Binder substitutions against an HTH cro/C1-type domain-containing protein

The target was an HTH cro/C1-type domain-containing protein from Paracoccaceae.

Target sequence: MAKLNKYLEAAKLGQAVFSESIGVTQATVSRLARGKMVPSLELALAIEVVTNGAVPVSSWVTPQPANPSSDIIQEAS

Starting minibinder: SESPEEVVDFILKWFKENGWSWNEVKKFIKRLKKKRKSFIKVAVKEFENQNKESGKLSEEEQEKIIKEIKESVSKRLKNIVKLLEERVEEIEKQ

In silico complex, binder last:
């Protein structure tokens, strides 16, 4: 569970309302909340500011060059 | 929540790991400066949505909280931008 999902639940905010607030689609917020995507740095900063630090920039794994993903296969299996 | 310094350290590490040029970093800083009003509006709307769900603050209490949000968001963004500019300037002098 991403920290964004926990924030939205605690604040009782629908994903559609939050998406309107930060200027992205509801589908994007759904993917972010479910951990299915990592936001751009600008979006991550906007989310941190809007949530007053509840969802900090560091809560999203920094986008990595493609190489680290190949090593994860051995760990995840 | 993270301090402005912790956020800036994370941002600069991210730029370095992704191979951004210093010109690209400066453009990012300019975009952040332009988004200040947008971030403030979003934070105020977030409070207004939460206030509709949780309770019935007086108009005076709501106005006070909105003013505090605007000041806090503006100060946080100002501090983050200032630190980013200082770190870029220090590195360019080297």
């Amino acid at each position: 569970m991403a920290k964004l999902n926990k924030y939205l639940e605690a604040a009782k905010l629908g994903q559609a309302v939050f998406s309107e607030s930060i200027g992205v689609t509801q589908a994007t917020v759904s993917r972010l909340a479910r951990g299915k995507m990592v936001p751009s740095l600008e979006l991550a900063l906007a989310i941190e500011v809007v949530t007053n630090g509840a969802v900090p920039v560091s809560s999203w794994v920094t986008p990595q060059p493609a190489n680290p993903s190949s090593d994860i296969i051995q760990e995840a299996s | 929540s993270e301090s402005p310094e912790e956020v800036v350290d994370f941002i600069l590490k991210w730029f370095k790991e992704n191979g951004w040029s210093w010109n690209e970093v400066k453009k990012f800083i300019k975009r952040l400066k332009k988004k200040r009003k947008s971030f403030i509006k979003v934070a105020v709307k977030e409070f207004e949505n939460q206030n509709k769900e949780s309770g019935k603050l007086s108009e005076e209490e709501q106005e006070k909280i909105i003013k505090e949000i605007k000041e806090s968001v503006s100060k946080r963004l100002k501090n983050i931008v200032k630190l980013l500019e200082e770190r870029v300037e220090e590195i360019e002098k080297q």

All structures and binding outcomes here were computed predictions, not measurements.

1. L32Q in the binder was expected to raise affinity over the starting design. In helix 2, leucine had rested against target L45. Glutamine kept that contact and added a hydrogen bond to target E42, while binder K35 gained a salt bridge to the same glutamate. An amide probably suited this border between nonpolar and charged surface. Although binder K45 and E46 lost contacts, the candidate became the reference, the best design so far and the basis for further substitutions.

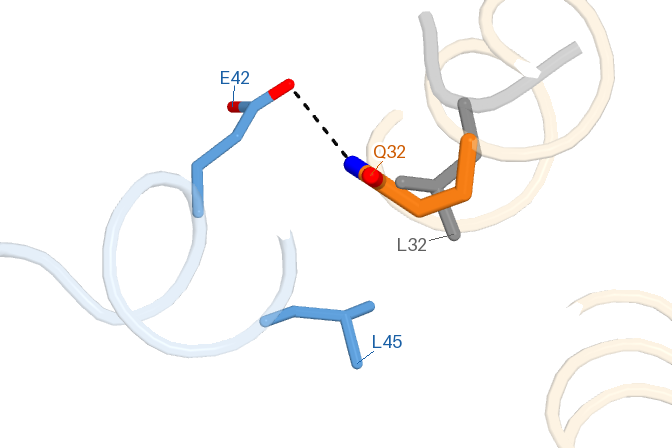
L32Q, with the old side chain in gray, the new one in orange, and target E42 and L45 in blue. Here and below, any dashes link polar atoms that lie close in one sampled model; only those that persist from model to model count as bonds in the text.

2. K13L seemed to leave predicted affinity intact. Neither lysine nor leucine made a lasting target contact from this helix 1 position, which may explain why losing the charge mattered little. The reference kept K13.

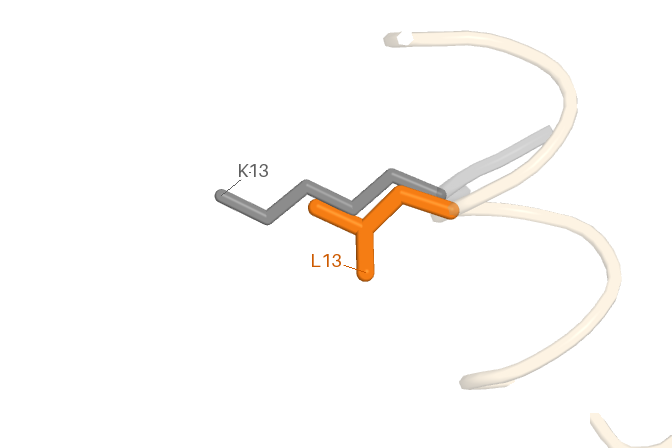
K13L, with the old binder overlaid on the new pose and no target residue near enough to draw.

3. The Q50I variant was predicted to bind about as well as the reference. Isoleucine in helix 2 lay against target A11 and L13, just as glutamine had. The more hydrophobic side chain found no new partner and was not kept.

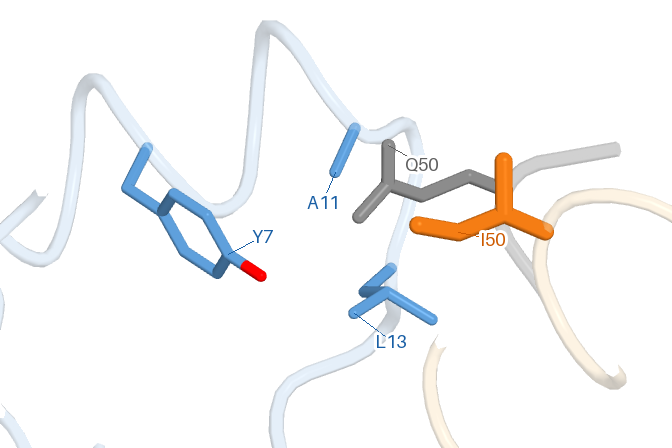
Q50I beside target Y7, A11 and L13.

4. Against the target, V42I performed on par with the reference in the model. Valine in helix 2 had touched target S21 and V50. The larger isoleucine also reached target I22, and binder K45 regained a salt bridge with target E20. These additions brought no clear benefit, so valine stayed.

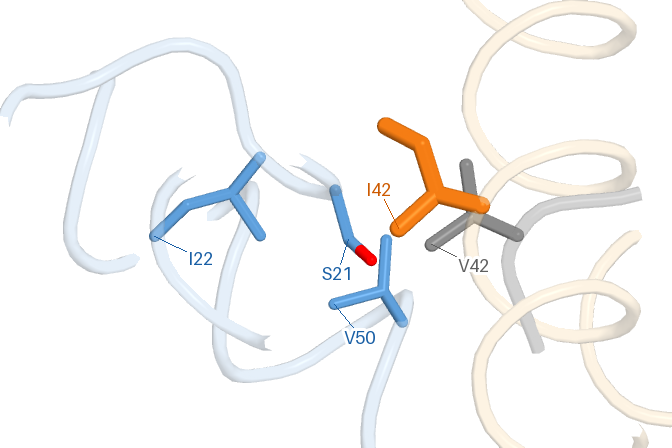
V42I beside target S21, I22 and V50.

5. Modelled binding after K13R moved neither up nor down. Arginine preserved the positive charge and, like lysine and leucine, found no steady partner on the target. The reference was unchanged.

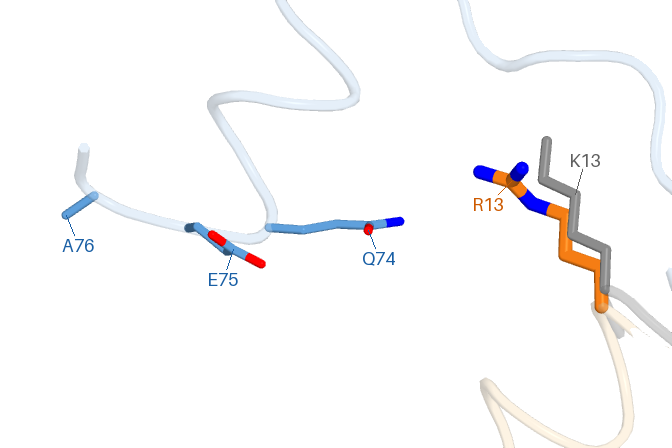
K13R with target Q74, E75 and A76.

6. N49S/V73G/I80A was expected to lower affinity sharply. Binder N49 in helix 2 had grazed target L13 and V17. In helix 3, V73 had grazed target V49 and N52, and I80 had leaned on target L45. The variant could not be placed reliably, so its contacts were unknown. Smaller side chains may have removed support, and glycine may have loosened the helix, but no single substitution could be blamed. All were discarded.

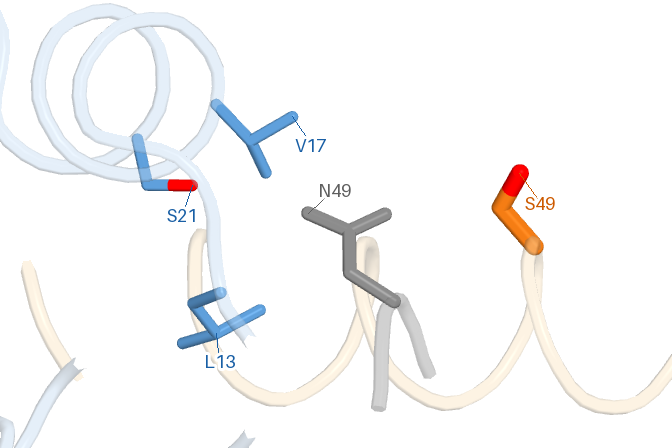
N49S near target L13, V17 and S21, with the variant overlaid on the earlier pose.

7. Q32Y/K35H/R76Q seemed to diminish predicted affinity greatly. Binder Q32 had hydrogen-bonded to target E42, while K35 and R76 had formed salt bridges with target E42 and E48, respectively. No trustworthy bound arrangement emerged for the variant. Glutamine is neutral and histidine mostly so, making lost charge pairing a plausible cause, though the bulky tyrosine could also have interfered. The reference stood.

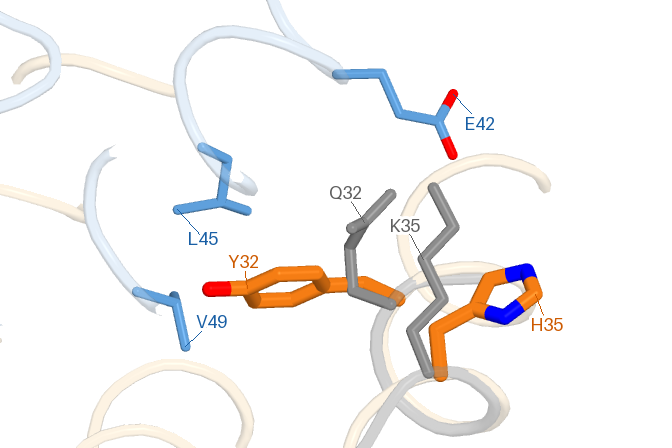
Q32Y/K35H near target E42, L45 and V49, with the variant overlaid on the earlier pose.

8. The I11D variant was predicted to bind worse. Isoleucine in helix 1 had nestled against target L41 and L45, whereas with aspartate the binder's placement became uncertain. Burying a carboxylate against leucines costs it water without supplying a polar partner, which likely explained the decline. I11 was retained.

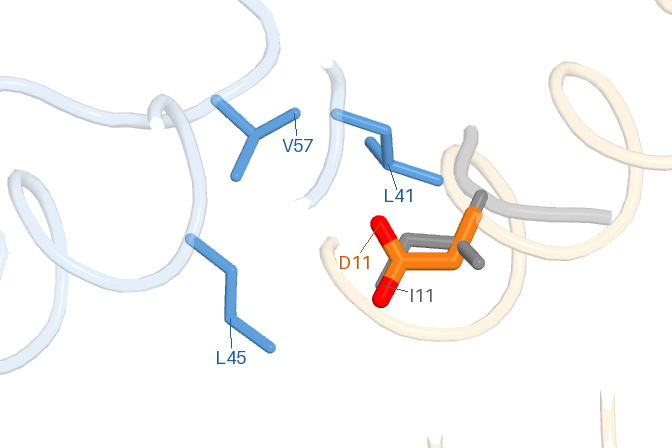
I11D beside target L41, L45 and V57.

9. E53K performed level with the reference in predicted binding. Glutamate in helix 2 had only brushed target K12, and lysine formed a hydrogen bond to that residue's backbone. Competition from water may have made this bond worth little, and the substitution was not carried forward.

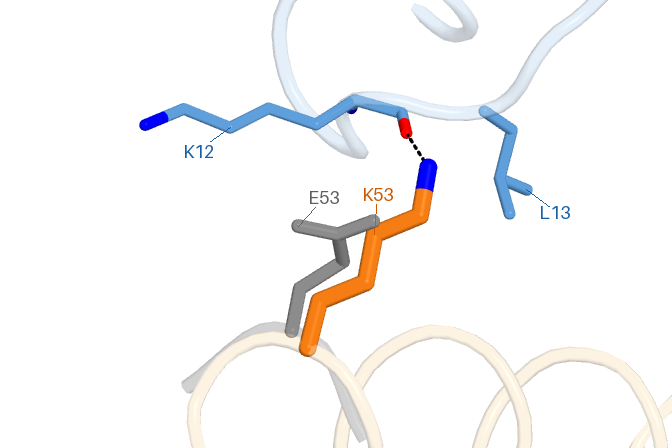
E53K near target K12 and L13, with the old binder overlaid on the new pose.

10. Per the model, binding after E46L moved strongly upward. Glutamate in helix 2 had made a hydrogen bond to target S21. Leucine gave up that bond and settled among target L13, F18, S21 and V50. This largely hydrophobic patch probably favored a nonpolar side chain that could fill it without burying a charge. The candidate became the reference.

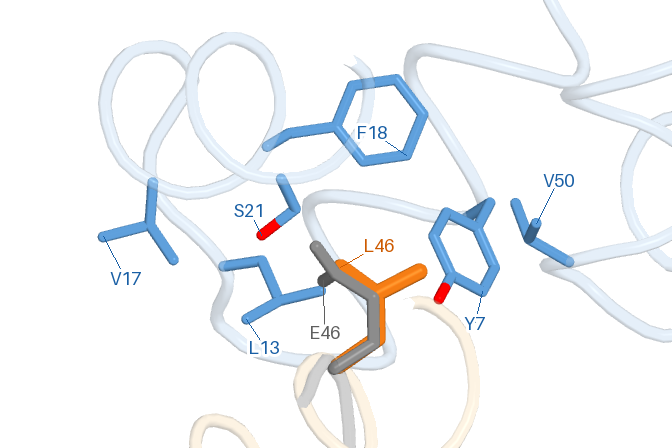
E46L among target Y7, L13, V17, F18, S21 and V50.

11. V7T/K45M was expected to raise affinity. Valine in helix 1 had only skimmed target L45, E48 and V57. Threonine, similar in size but bearing a hydroxyl, sat against target E48 and V57 and hydrogen-bonded to the glutamate. In helix 2, methionine touched target S21 as lysine had, and elsewhere binder I80 eased away from target L45. The new bond was a plausible contributor, but neither substitution was tested alone. Both entered the reference.

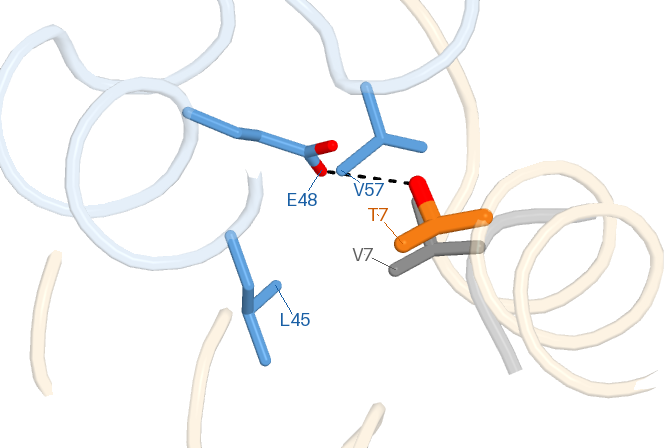
V7T beside target L45, E48 and V57.

12. E53L/R76M appeared to leave computed affinity intact. Binder position 53 still made only glancing contact with target K12. Methionine at 76 traded the salt bridge with target E48 for packing across target E48, V49, N52 and G53, and binder S72 gained a hydrogen bond to target N52. The gains may have offset the loss. Neither substitution was kept.

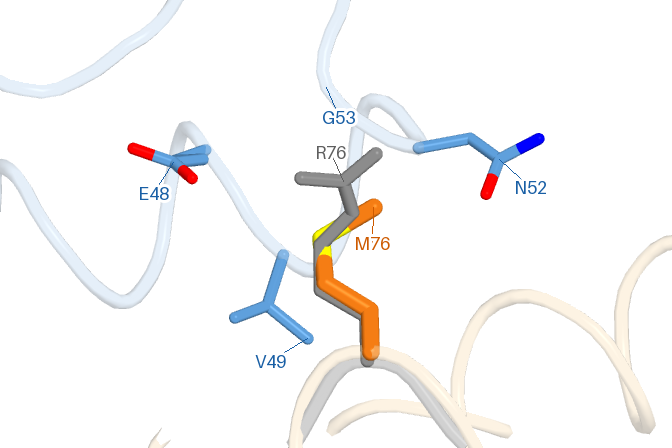
R76M beside target E48, V49, N52 and G53.

13. The F28R variant bound the target worse in the model. The helix 2 phenylalanine had covered target L41, E42 and L45. Arginine formed a salt bridge with E42 but no longer reached L45. Binder R31 lost its own bridge to target E42, and binder I11 lost target L45, although binder I29 picked up both target leucines. The new charge seemingly displaced an existing pairing while disturbing the hydrophobic cluster. F28 stayed.

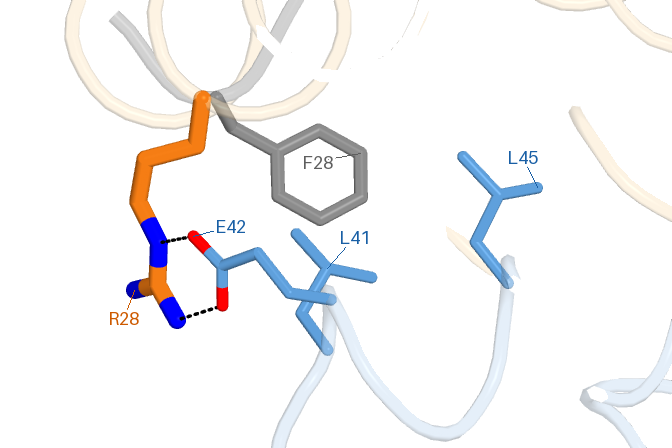
F28R beside target L41, E42 and L45.

14. Against the target, I80S was predicted to perform on par with the reference. By this stage the helix 3 isoleucine lay only loosely against target L45 and E48, and serine made no lasting contact. Binder R76 lost its bridge to target E48, and binder T7 lost target V57, suggesting that these contacts were dispensable here. The reference kept I80.

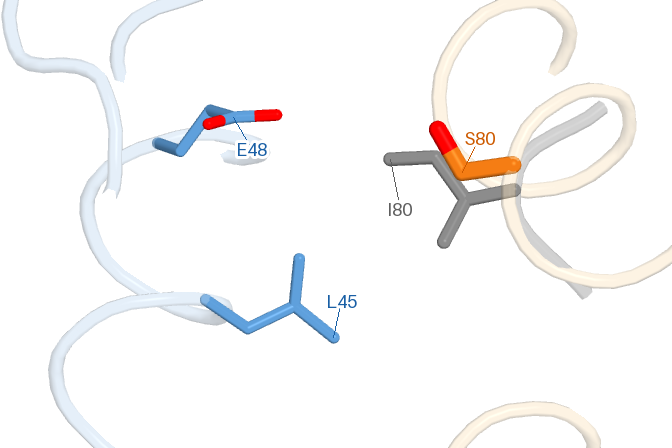
I80S beside target L45 and E48.

15. Computed binding after N49A/R76K/I80R moved steeply downward. Binder N49 had touched target V17, R76 had engaged target E48 and N52, and I80 had brushed target L45 and E48. None of the replacements held a steady contact. The binder shifted, separating its F15 from target L41 and its Q32 from target E42 and L45. Positive charge in helix 3 was apparently not enough to hold the arrangement, though the cause could not be isolated. The candidate was dropped.

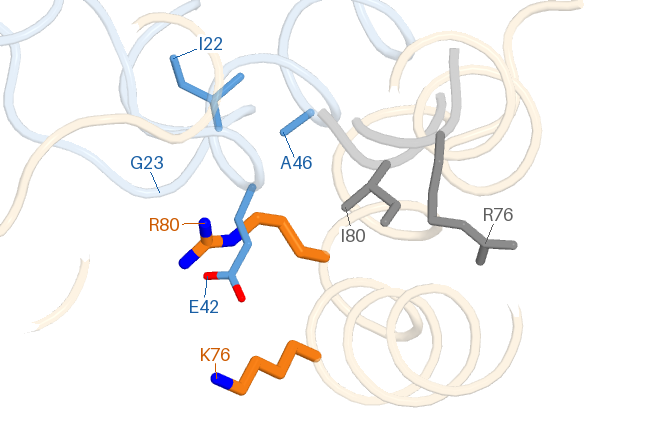
R76K/I80R with target I22, G23, E42 and A46, and the old binder overlaid on the new pose.

16. F15M/F39Y/V42G was expected to raise affinity. Methionine in helix 1 kept the contact with target L41, tyrosine in helix 2 kept those with target A46, V49 and V50, and glycine retained only a light touch on target S21 and V50. Elsewhere, binder W20 reached target L41, and binder M45 reached target V17 and E20. Binder E2 no longer sat near the like charge of target E48, while binder T7 and Q50 lost some packing. The substituted positions' own contacts did not explain the gain, which may have come from neighbors resettling. All three substitutions joined the reference.

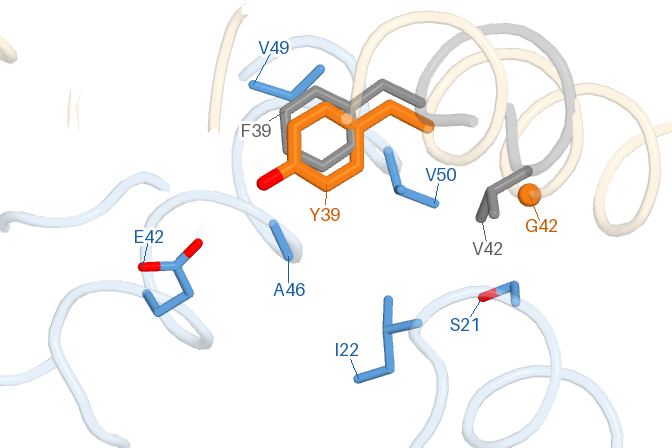
F39Y/V42G with target S21, I22, E42, A46, V49 and V50.

17. F10A/M45I seemed to leave modelled affinity intact. Alanine in helix 1 kept target S58 but lost V61, and isoleucine kept target E20 and S21 but lost V17. Binder L46, R76 and L77 also shed contacts, while binder W14 gained target V38 and W60, perhaps compensating. The reference was unchanged.

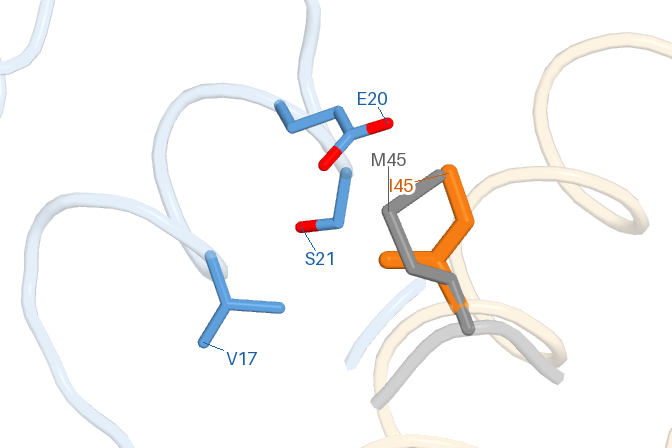
M45I beside target V17, E20 and S21.

The best design overall was candidate 16, carrying V7T/F15M/L32Q/F39Y/V42G/K45M/E46L. It was predicted to bind far better than the starting design, with a confidently modelled interface.

Final sequence: SESPEETVDFILKWMKENGWSWNEVKKFIKRQKKKRKSYIKGAVMLFENQNKESGKLSEEEQEKIIKEIKESVSKRLKNIVKLLEERVEEIEKQ

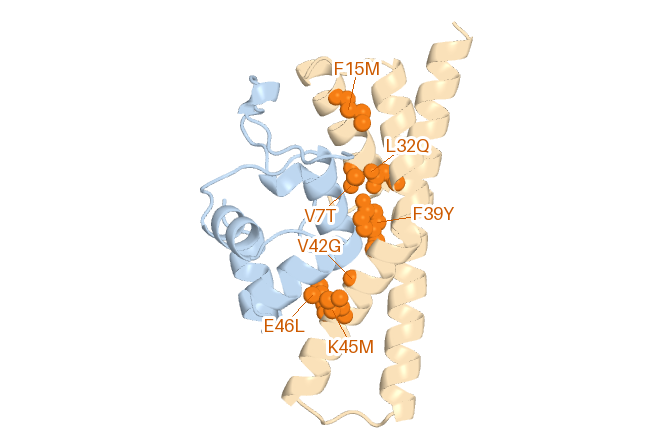
The final complex, with the target in pale blue, the binder in pale orange, and side chains that differ from the start as orange spheres.

Overall, the predictions favored hydrophobic cover for the target's nonpolar patches. The clearest case was leucine at binder position 46, facing target L13, F18 and V50. Binder I11 and F28 covered target L41 and L45, joined at L41 by binder W14, M15 and W20. An aromatic ring at binder position 39 lay over target A46, V49 and V50.

Beside these patches, the predictions favored polar partners for the target's glutamates: binder Q32, R31 and K35 for E42, and binder T7 and R76 for E48. Glutamine at 32 helped on its own, whereas threonine at 7 arrived in a pair, and the R76 salt bridge could be lost without a clear penalty. Binder positions 13, 50 and 53 tolerated the replacements tried, and position 42 did not need bulk in the final design.

The predictions argued against charged side chains at binder positions 11, 28 and 46, even when these offered a salt bridge or hydrogen bond. They also disfavored replacing the glutamates' partners at 32, 35 and 76 together, and both combinations that changed binder N49 along with helix 3 residues.